Tuning a nanobody against an HPr family phosphocarrier protein

The site on this target, an HPr family phosphocarrier protein from a Deltaproteobacteria bacterium, mixes acidic, basic and hydrophobic side chains across a few strands and a neighbouring helix. A binder has to cover that surface while compensating the polar groups it takes away from water. All structures and binding outcomes here are computed predictions, and none comes from an assay.

Target sequence: MQTIERELTVLNKFGLHARSAATIVKELNKYKSKVVLKKGDAVVDGKSILDIITLNCPKGSRIVAEITGEDAADAIKALTELFANRFGEE

Starting nanobody (VHH): QVQLVESGGGLVQAGGSLKVSCAASGRTLSNYVVAWFRQAPGKEREFVSGIFRTGYTVYADSVKGRFTISRDNTKNTVSLQMDSLKPEDTAVYYCAAGESYDTGLREEGDLDYWGQGTQVTVSS

Predicted complex (target, then binder):
Amino acid sequence: MQTIERELTVLNKFGLHARSAATIVKELNKYKSKVVLKKGDAVVDGKSILDIITLNCPKGSRIVAEITGEDAADAIKALTELFANRFGEE
Amino acid sequence: QVQLVESGGGLVQAGGSLKVSCAASGRTLSNYVVAWFRQAPGKEREFVSGIFRTGYTVYADSVKGRFTISRDNTKNTVSLQMDSLKPEDTAVYYCAAGESYDTGLREEGDLDYWGQGTQVTVSS
Repeated sequence: MQTIERELTVLNKFGLHARSAATIVKELNKYKSKVVLKKGDAVVDGKSILDIITLNCPKGSRIVAEITGEDAADAIKALTELFANRFGEE
Repeated sequence: QVQLVESGGGLVQAGGSLKVSCAASGRTLSNYVVAWFRQAPGKEREFVSGIFRTGYTVYADSVKGRFTISRDNTKNTVSLQMDSLKPEDTAVYYCAAGESYDTGLREEGDLDYWGQGTQVTVSS
């Protein structure tokens, strides 16, 4: 059982919204690890589109992803790539 | 570049407390993730605690509940309050900082800049 924490920066123009949240959830559902996203006092399920949108992350937001499970390293790598590539958006 | 200087190390009896601090010059630490690592004689350097730019803190299991990391942006410092110290906490404590906008804290490769270290010795 492995827990990995990583700070990620929202770089896409519209931030974490319905499309980018769906992209995140689609990718993370490939992994068995539990994913929690944190911003301020908010702690949300990274595999829930509504939770991600509720986190309220415009461009420039920093969040912490906490991923726990045997495939956590693979999941965080995939998540990091999505953030770096701006979820395939502008 | 940022230069990091640790201070506050020393000799303390088991069960005691000590605070080590990391000061930066030339740059504002609030723009960096900051972590403390330690290295005991004959051992590999190991993660102790870290604080993200967002303020979230992380602790190694061996120190959780005994150590508290904090950031003071007014003084441009990050400090590690160490309570209930044990002889096995004896080590050189290093402050390290990372500037990448997507980064962790627990691996030496996550951190770009390192201090020279401060000795903490816990006697039984």

Numbering is sequential along each chain and follows no antibody scheme. In the starting model, the nanobody's CDR2 lies over target residues E5, R6, E7, K38, R62 and V64, while its CDR3 runs along the target strand from E5 to T9. Each trial makes one mutation in the baseline, meaning the best design so far, and is compared with it.

Trial 1 is G104->P in CDR3, where the glycine only grazes target E5 and R6. The variant ranks far worse, and the baseline stays. No reliable bound arrangement emerges, so there are no new contacts to read. The glycine's slight contacts do not explain such a loss, but proline may force a backbone shape that this loop cannot accommodate.

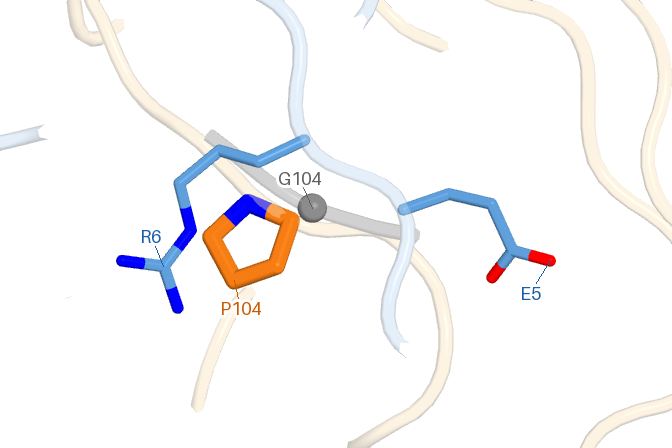
G104->P near target E5 and R6, with the old side chain in gray, the new one in orange and target residues in blue. The close-ups each come from a single predicted structure, whose polar contacts are dashed; the text goes by what most predictions agree on, which may be fewer bonds.

Trial 2, R106->G, changes the CDR3 arginine that forms a salt bridge with target E5. Predicted binding is far weaker, and the complex cannot be modelled with confidence. Glycine removes the charge partner for E5 and also makes the backbone more flexible, and either could contribute.

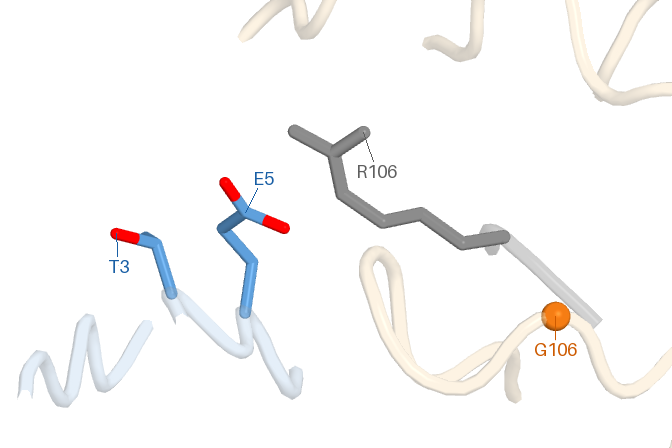
R106->G overlaid on the baseline pose, with target T3 and E5.

Trial 3 makes F52->Y in CDR2, where the phenylalanine ring rests against target E5, R6, E7 and V64. It scores below the baseline. The tyrosine hydrogen-bonds to E5 and still lies against E5 and E7, but no longer against R6 or V64. Elsewhere, binder Y56 trades its hydrogen bond to the target G40 backbone for one to E66, and the backbone of binder D102 loses its bond to R6. Making room for the hydroxyl seems to shift the fit at a cost that the new bonds do not repay.

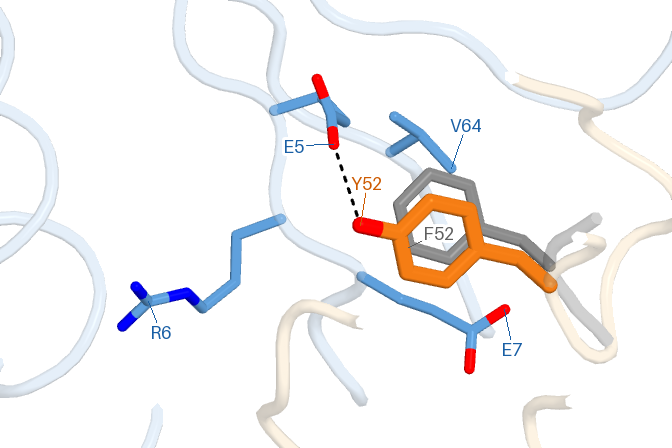
F52->Y with target E5, R6, E7 and V64.

Trial 4 moves to CDR1 with V33->E, at a valine that makes only glancing contact with target E7. The variant is predicted to bind far worse, and its placement on the target is uncertain. A likely cause is repulsion, since the mutation puts one carboxylate near another.

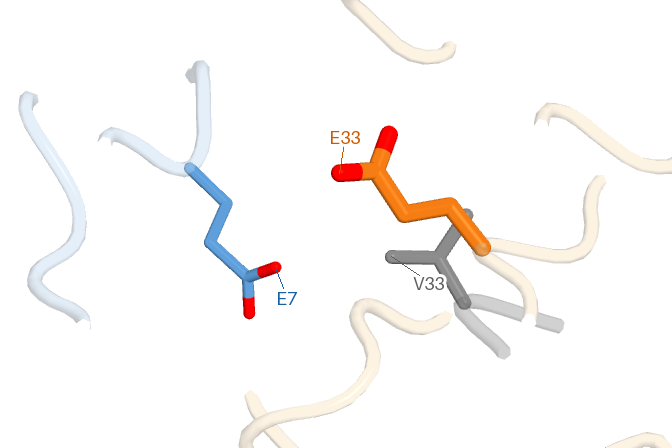
V33->E beside target E7.

Trial 5 is F52->L, again replacing the ring that covers target E5, R6, E7 and V64. It ranks far worse, with no dependable model of the complex. Leucine is hydrophobic too, so that property alone appears insufficient. A broad, flat ring can probably span the carbon portions of these side chains in a way that a smaller, branched group cannot.

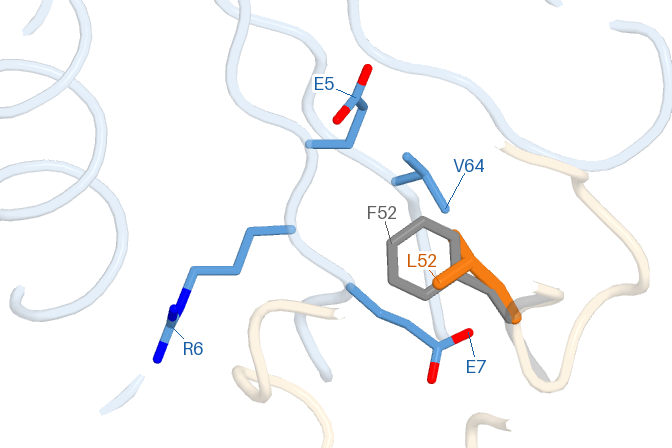
F52->L overlaid on the baseline pose, with target E5, R6, E7 and V64.

Trial 6 makes T54->S in CDR2. The threonine hydrogen-bonds to target E7 through both its backbone and its side chain, and sits against E7 and R62. Predicted binding is weaker. Serine only brushes E7 and V64, and the backbone bond from binder D102 to target R6 also disappears. Since serine keeps the hydroxyl, the missing methyl group probably supplies packing and helps hold the polar groups in position.

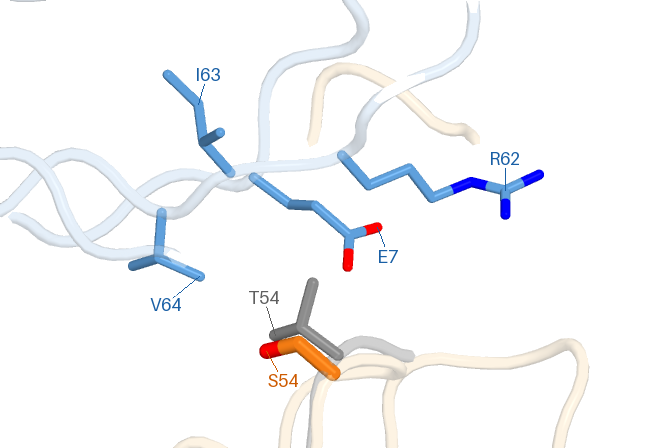
T54->S with target E7, R62, I63 and V64.

Trial 7, R106->N, puts a neutral amide in place of the arginine paired with target E5. The result scores far below the baseline and yields no trustworthy binding geometry. With both glycine and asparagine faring so poorly, the simplest reading is that this position needs the reach and positive charge to meet E5.

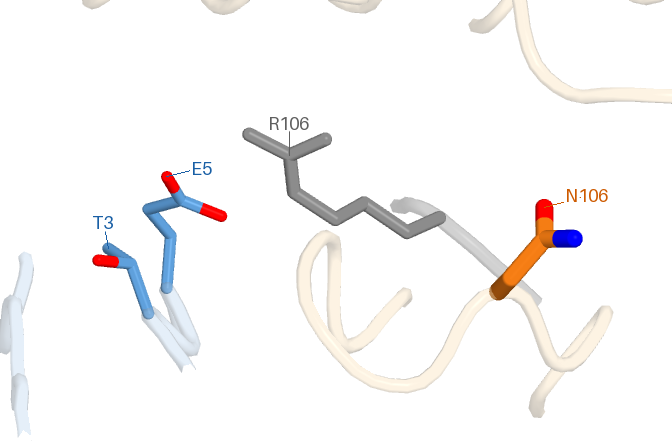
R106->N overlaid on the baseline pose, with target T3 and E5.

Trial 8 is T103->F in CDR3, where the threonine shares a backbone-to-backbone hydrogen bond with target E7. It is predicted to bind far worse, and no clear docking arrangement results. Phenylalanine has the same backbone groups available, so the trouble may be that its bulk keeps the loop from lying close to the target strand.

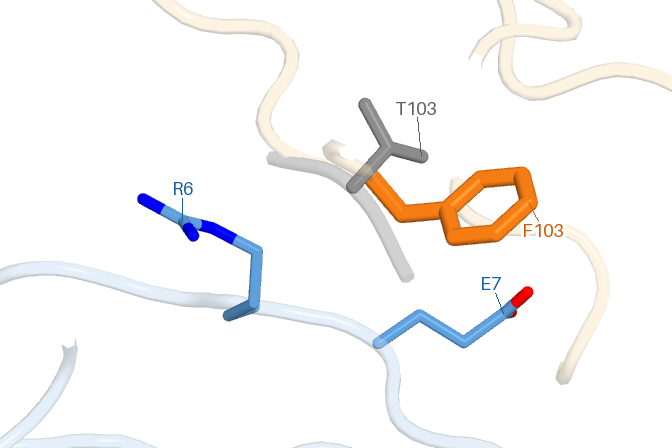
T103->F beside target R6 and E7.

Trial 9 makes Y56->N in CDR2. The tyrosine leans on target K38 and V64 and hydrogen-bonds to the backbone of G40. This variant ranks better, and Y56->N is carried forward in the new baseline. Asparagine keeps only the V64 contact in this model, while binder T54 gains packing against V64 and loses its side-chain hydrogen bond to E7. These contacts do not readily explain the gain, though a smaller residue may let CDR2 settle more comfortably against the strands.

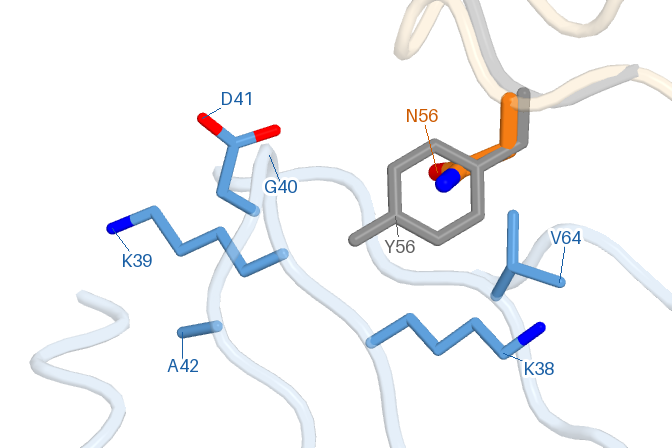
Y56->N with target K38, G40, V64 and nearby residues.

Trial 10 is F52->H, at the ring that still contacts target E5, R6, E7 and V64. Predicted binding is far weaker than for the new baseline, and the bound position is unresolved. Histidine is flat and aromatic, but smaller and more polar. Taken with tyrosine and leucine, it suggests that this spot favors the size, shape and nonpolar character of phenylalanine together.

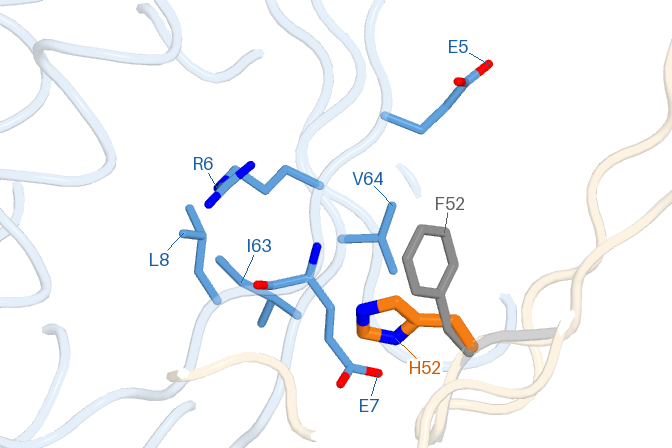
F52->H overlaid on the baseline pose, with target E5 through L8, I63 and V64.

Trial 11 makes R53->L in CDR2. The arginine forms a salt bridge and a backbone hydrogen bond with target E7, and lies against both E7 and R62, which puts two positive charges close together. The variant scores far below the baseline and cannot be placed reliably. Leucine removes the possible repulsion from R62, but losing a polar partner for E7 apparently matters more.

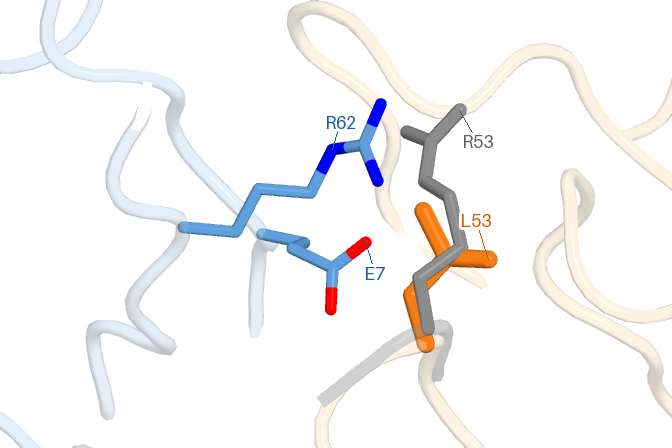
R53->L with target E7 and R62.

Trial 12, R53->Y, replaces the same arginine, with its salt bridge to target E7 and its contact with R62. It ranks far worse, again without a convincing complex. Tyrosine can donate a hydrogen bond, but it has no positive charge, and its rigid ring may hold the hydroxyl where E7 cannot use it.

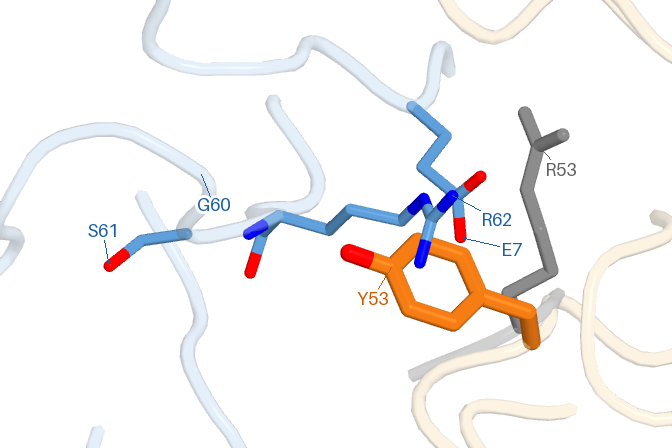
R53->Y overlaid on the baseline pose, with target E7, G60, S61 and R62.

Trial 13 is N56->W, at the asparagine that rests on target V64. The variant is predicted to bind worse, so N56 stays. Tryptophan reaches target K38 and V43 as well as V64, yet the wider contact brings no benefit. Asparagine has now outranked two large aromatics here, which suggests that a compact polar residue suits this spot beside the G40 loop.

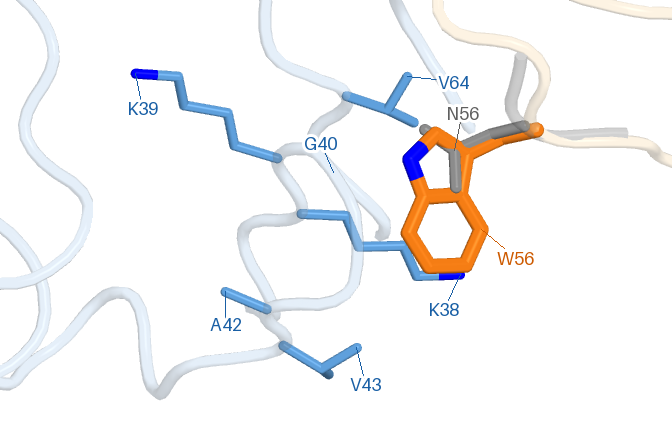
N56->W with target K38, G40, V43, V64 and nearby residues.

Trial 14 makes R53->S, exchanging the arginine that pairs with target E7 and lies against R62 for a short hydroxyl side chain. It scores below the baseline. Serine keeps the backbone bond to E7 and makes side-chain hydrogen bonds to both E7 and R62. The salt bridge is gone, however, as are the backbone bonds from binder T54 to E7 and from binder Y101 to target T9. Its polar contacts may explain why serine costs less than leucine or tyrosine without matching arginine.

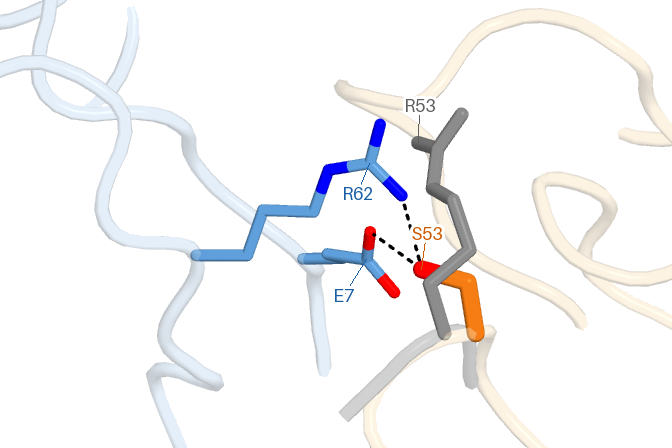
R53->S with target E7 and R62.

Trial 15 is D102->F in CDR3. In the baseline, the aspartate makes a salt bridge and a backbone hydrogen bond with target R6 and touches L8 and T80. Predicted binding is far stronger, and D102->F joins Y56->N in the baseline. The phenylalanine gives up the R6 interactions and nestles against target L8, L11, T80, F83 and A84, a largely hydrophobic patch between strand and helix. Binder Y101 also gains a backbone-to-backbone hydrogen bond with T9. Burying this patch and tightening the backbone pairing probably outweigh the lost charge pair.

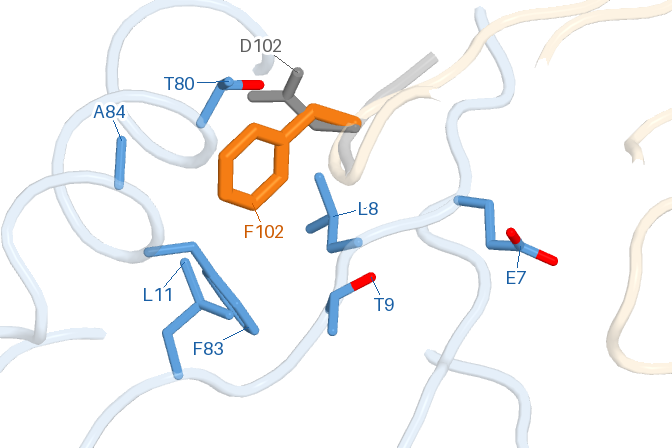
D102->F with target L8, T9, L11, T80, F83 and A84.

Trial 16 makes Y101->R in CDR3. The tyrosine lies against target T9 and L11, and its backbone hydrogen-bonds to both the backbone and the side chain of T9. The variant ranks far worse. Arginine still touches T9 and L11, but those hydrogen bonds are lost. The ring may be holding the main chain in register with the target strand, a job that a flexible, charged side chain does less well.

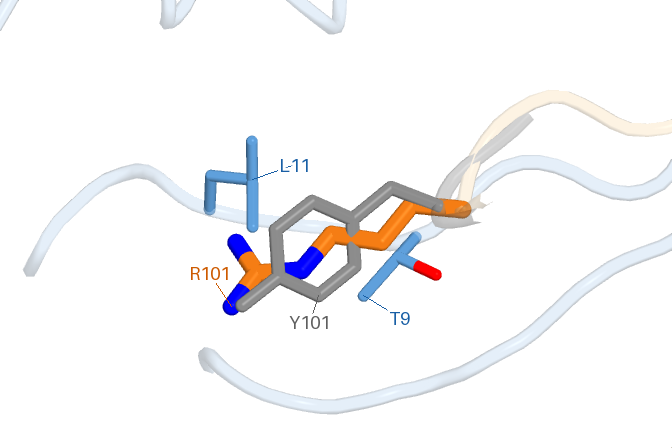
Y101->R with target T9 and L11.

Trial 17 is R53->P, at the arginine that contacts target R62 and engages E7 through both side chain and backbone. It scores far below the baseline, and no credible bound structure is obtained. Proline has neither a positive charge nor a backbone NH to donate, so it would be expected to remove both links to E7, and it may also distort CDR2.

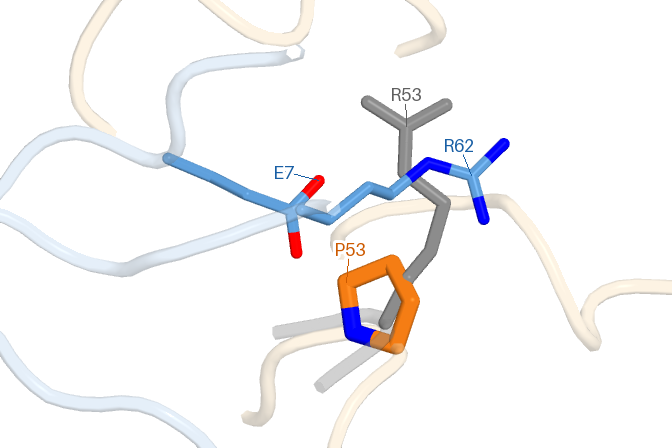
R53->P overlaid on the baseline pose, with target E7 and R62.

The best design overall is Y56->N + D102->F, the baseline since trial 15. It is predicted to bind far better than the starting nanobody, and its interface is modelled with confidence. In the final model, binder N56 hydrogen-bonds to the target G40 backbone as well as touching V64.

Final sequence: QVQLVESGGGLVQAGGSLKVSCAASGRTLSNYVVAWFRQAPGKEREFVSGIFRTGNTVYADSVKGRFTISRDNTKNTVSLQMDSLKPEDTAVYYCAAGESYFTGLREEGDLDYWGQGTQVTVSS

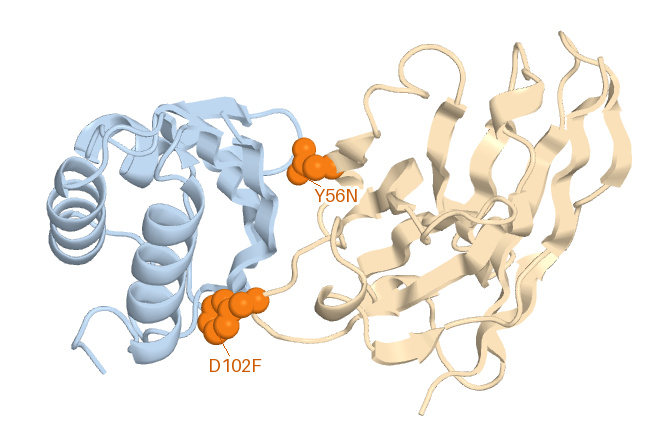
The whole final complex, with the target in pale blue, the binder in pale orange and the side chains from Y56->N + D102->F as orange spheres.

The predictions favor a binder that follows the target's E5 to T9 strand with backbone hydrogen bonds and covers the hydrophobic patch next to it. In CDR3, that means tyrosine at 101 against target T9 and L11, phenylalanine at 102 against L8, L11, T80, F83 and A84, a compact threonine at 103 pairing with the E7 backbone, and glycine at 104. They also favor a positive partner for each of the strand's glutamates, with binder R106 meeting E5 and binder R53 meeting E7, even though target R62 is close by.

In the rest of CDR2, the preferred residues are phenylalanine at 52 across target E5, R6, E7 and V64, threonine rather than serine at 54, and a small polar asparagine rather than a large aromatic at 56. Binder V58 also touches E5, but no trial tests it. The changes to avoid, by these predictions, are removing either arginine, placing an acid at binder position 33 near target E7, replacing the rings at 52 or 101, adding bulk at 103, and putting proline at 53 or 104.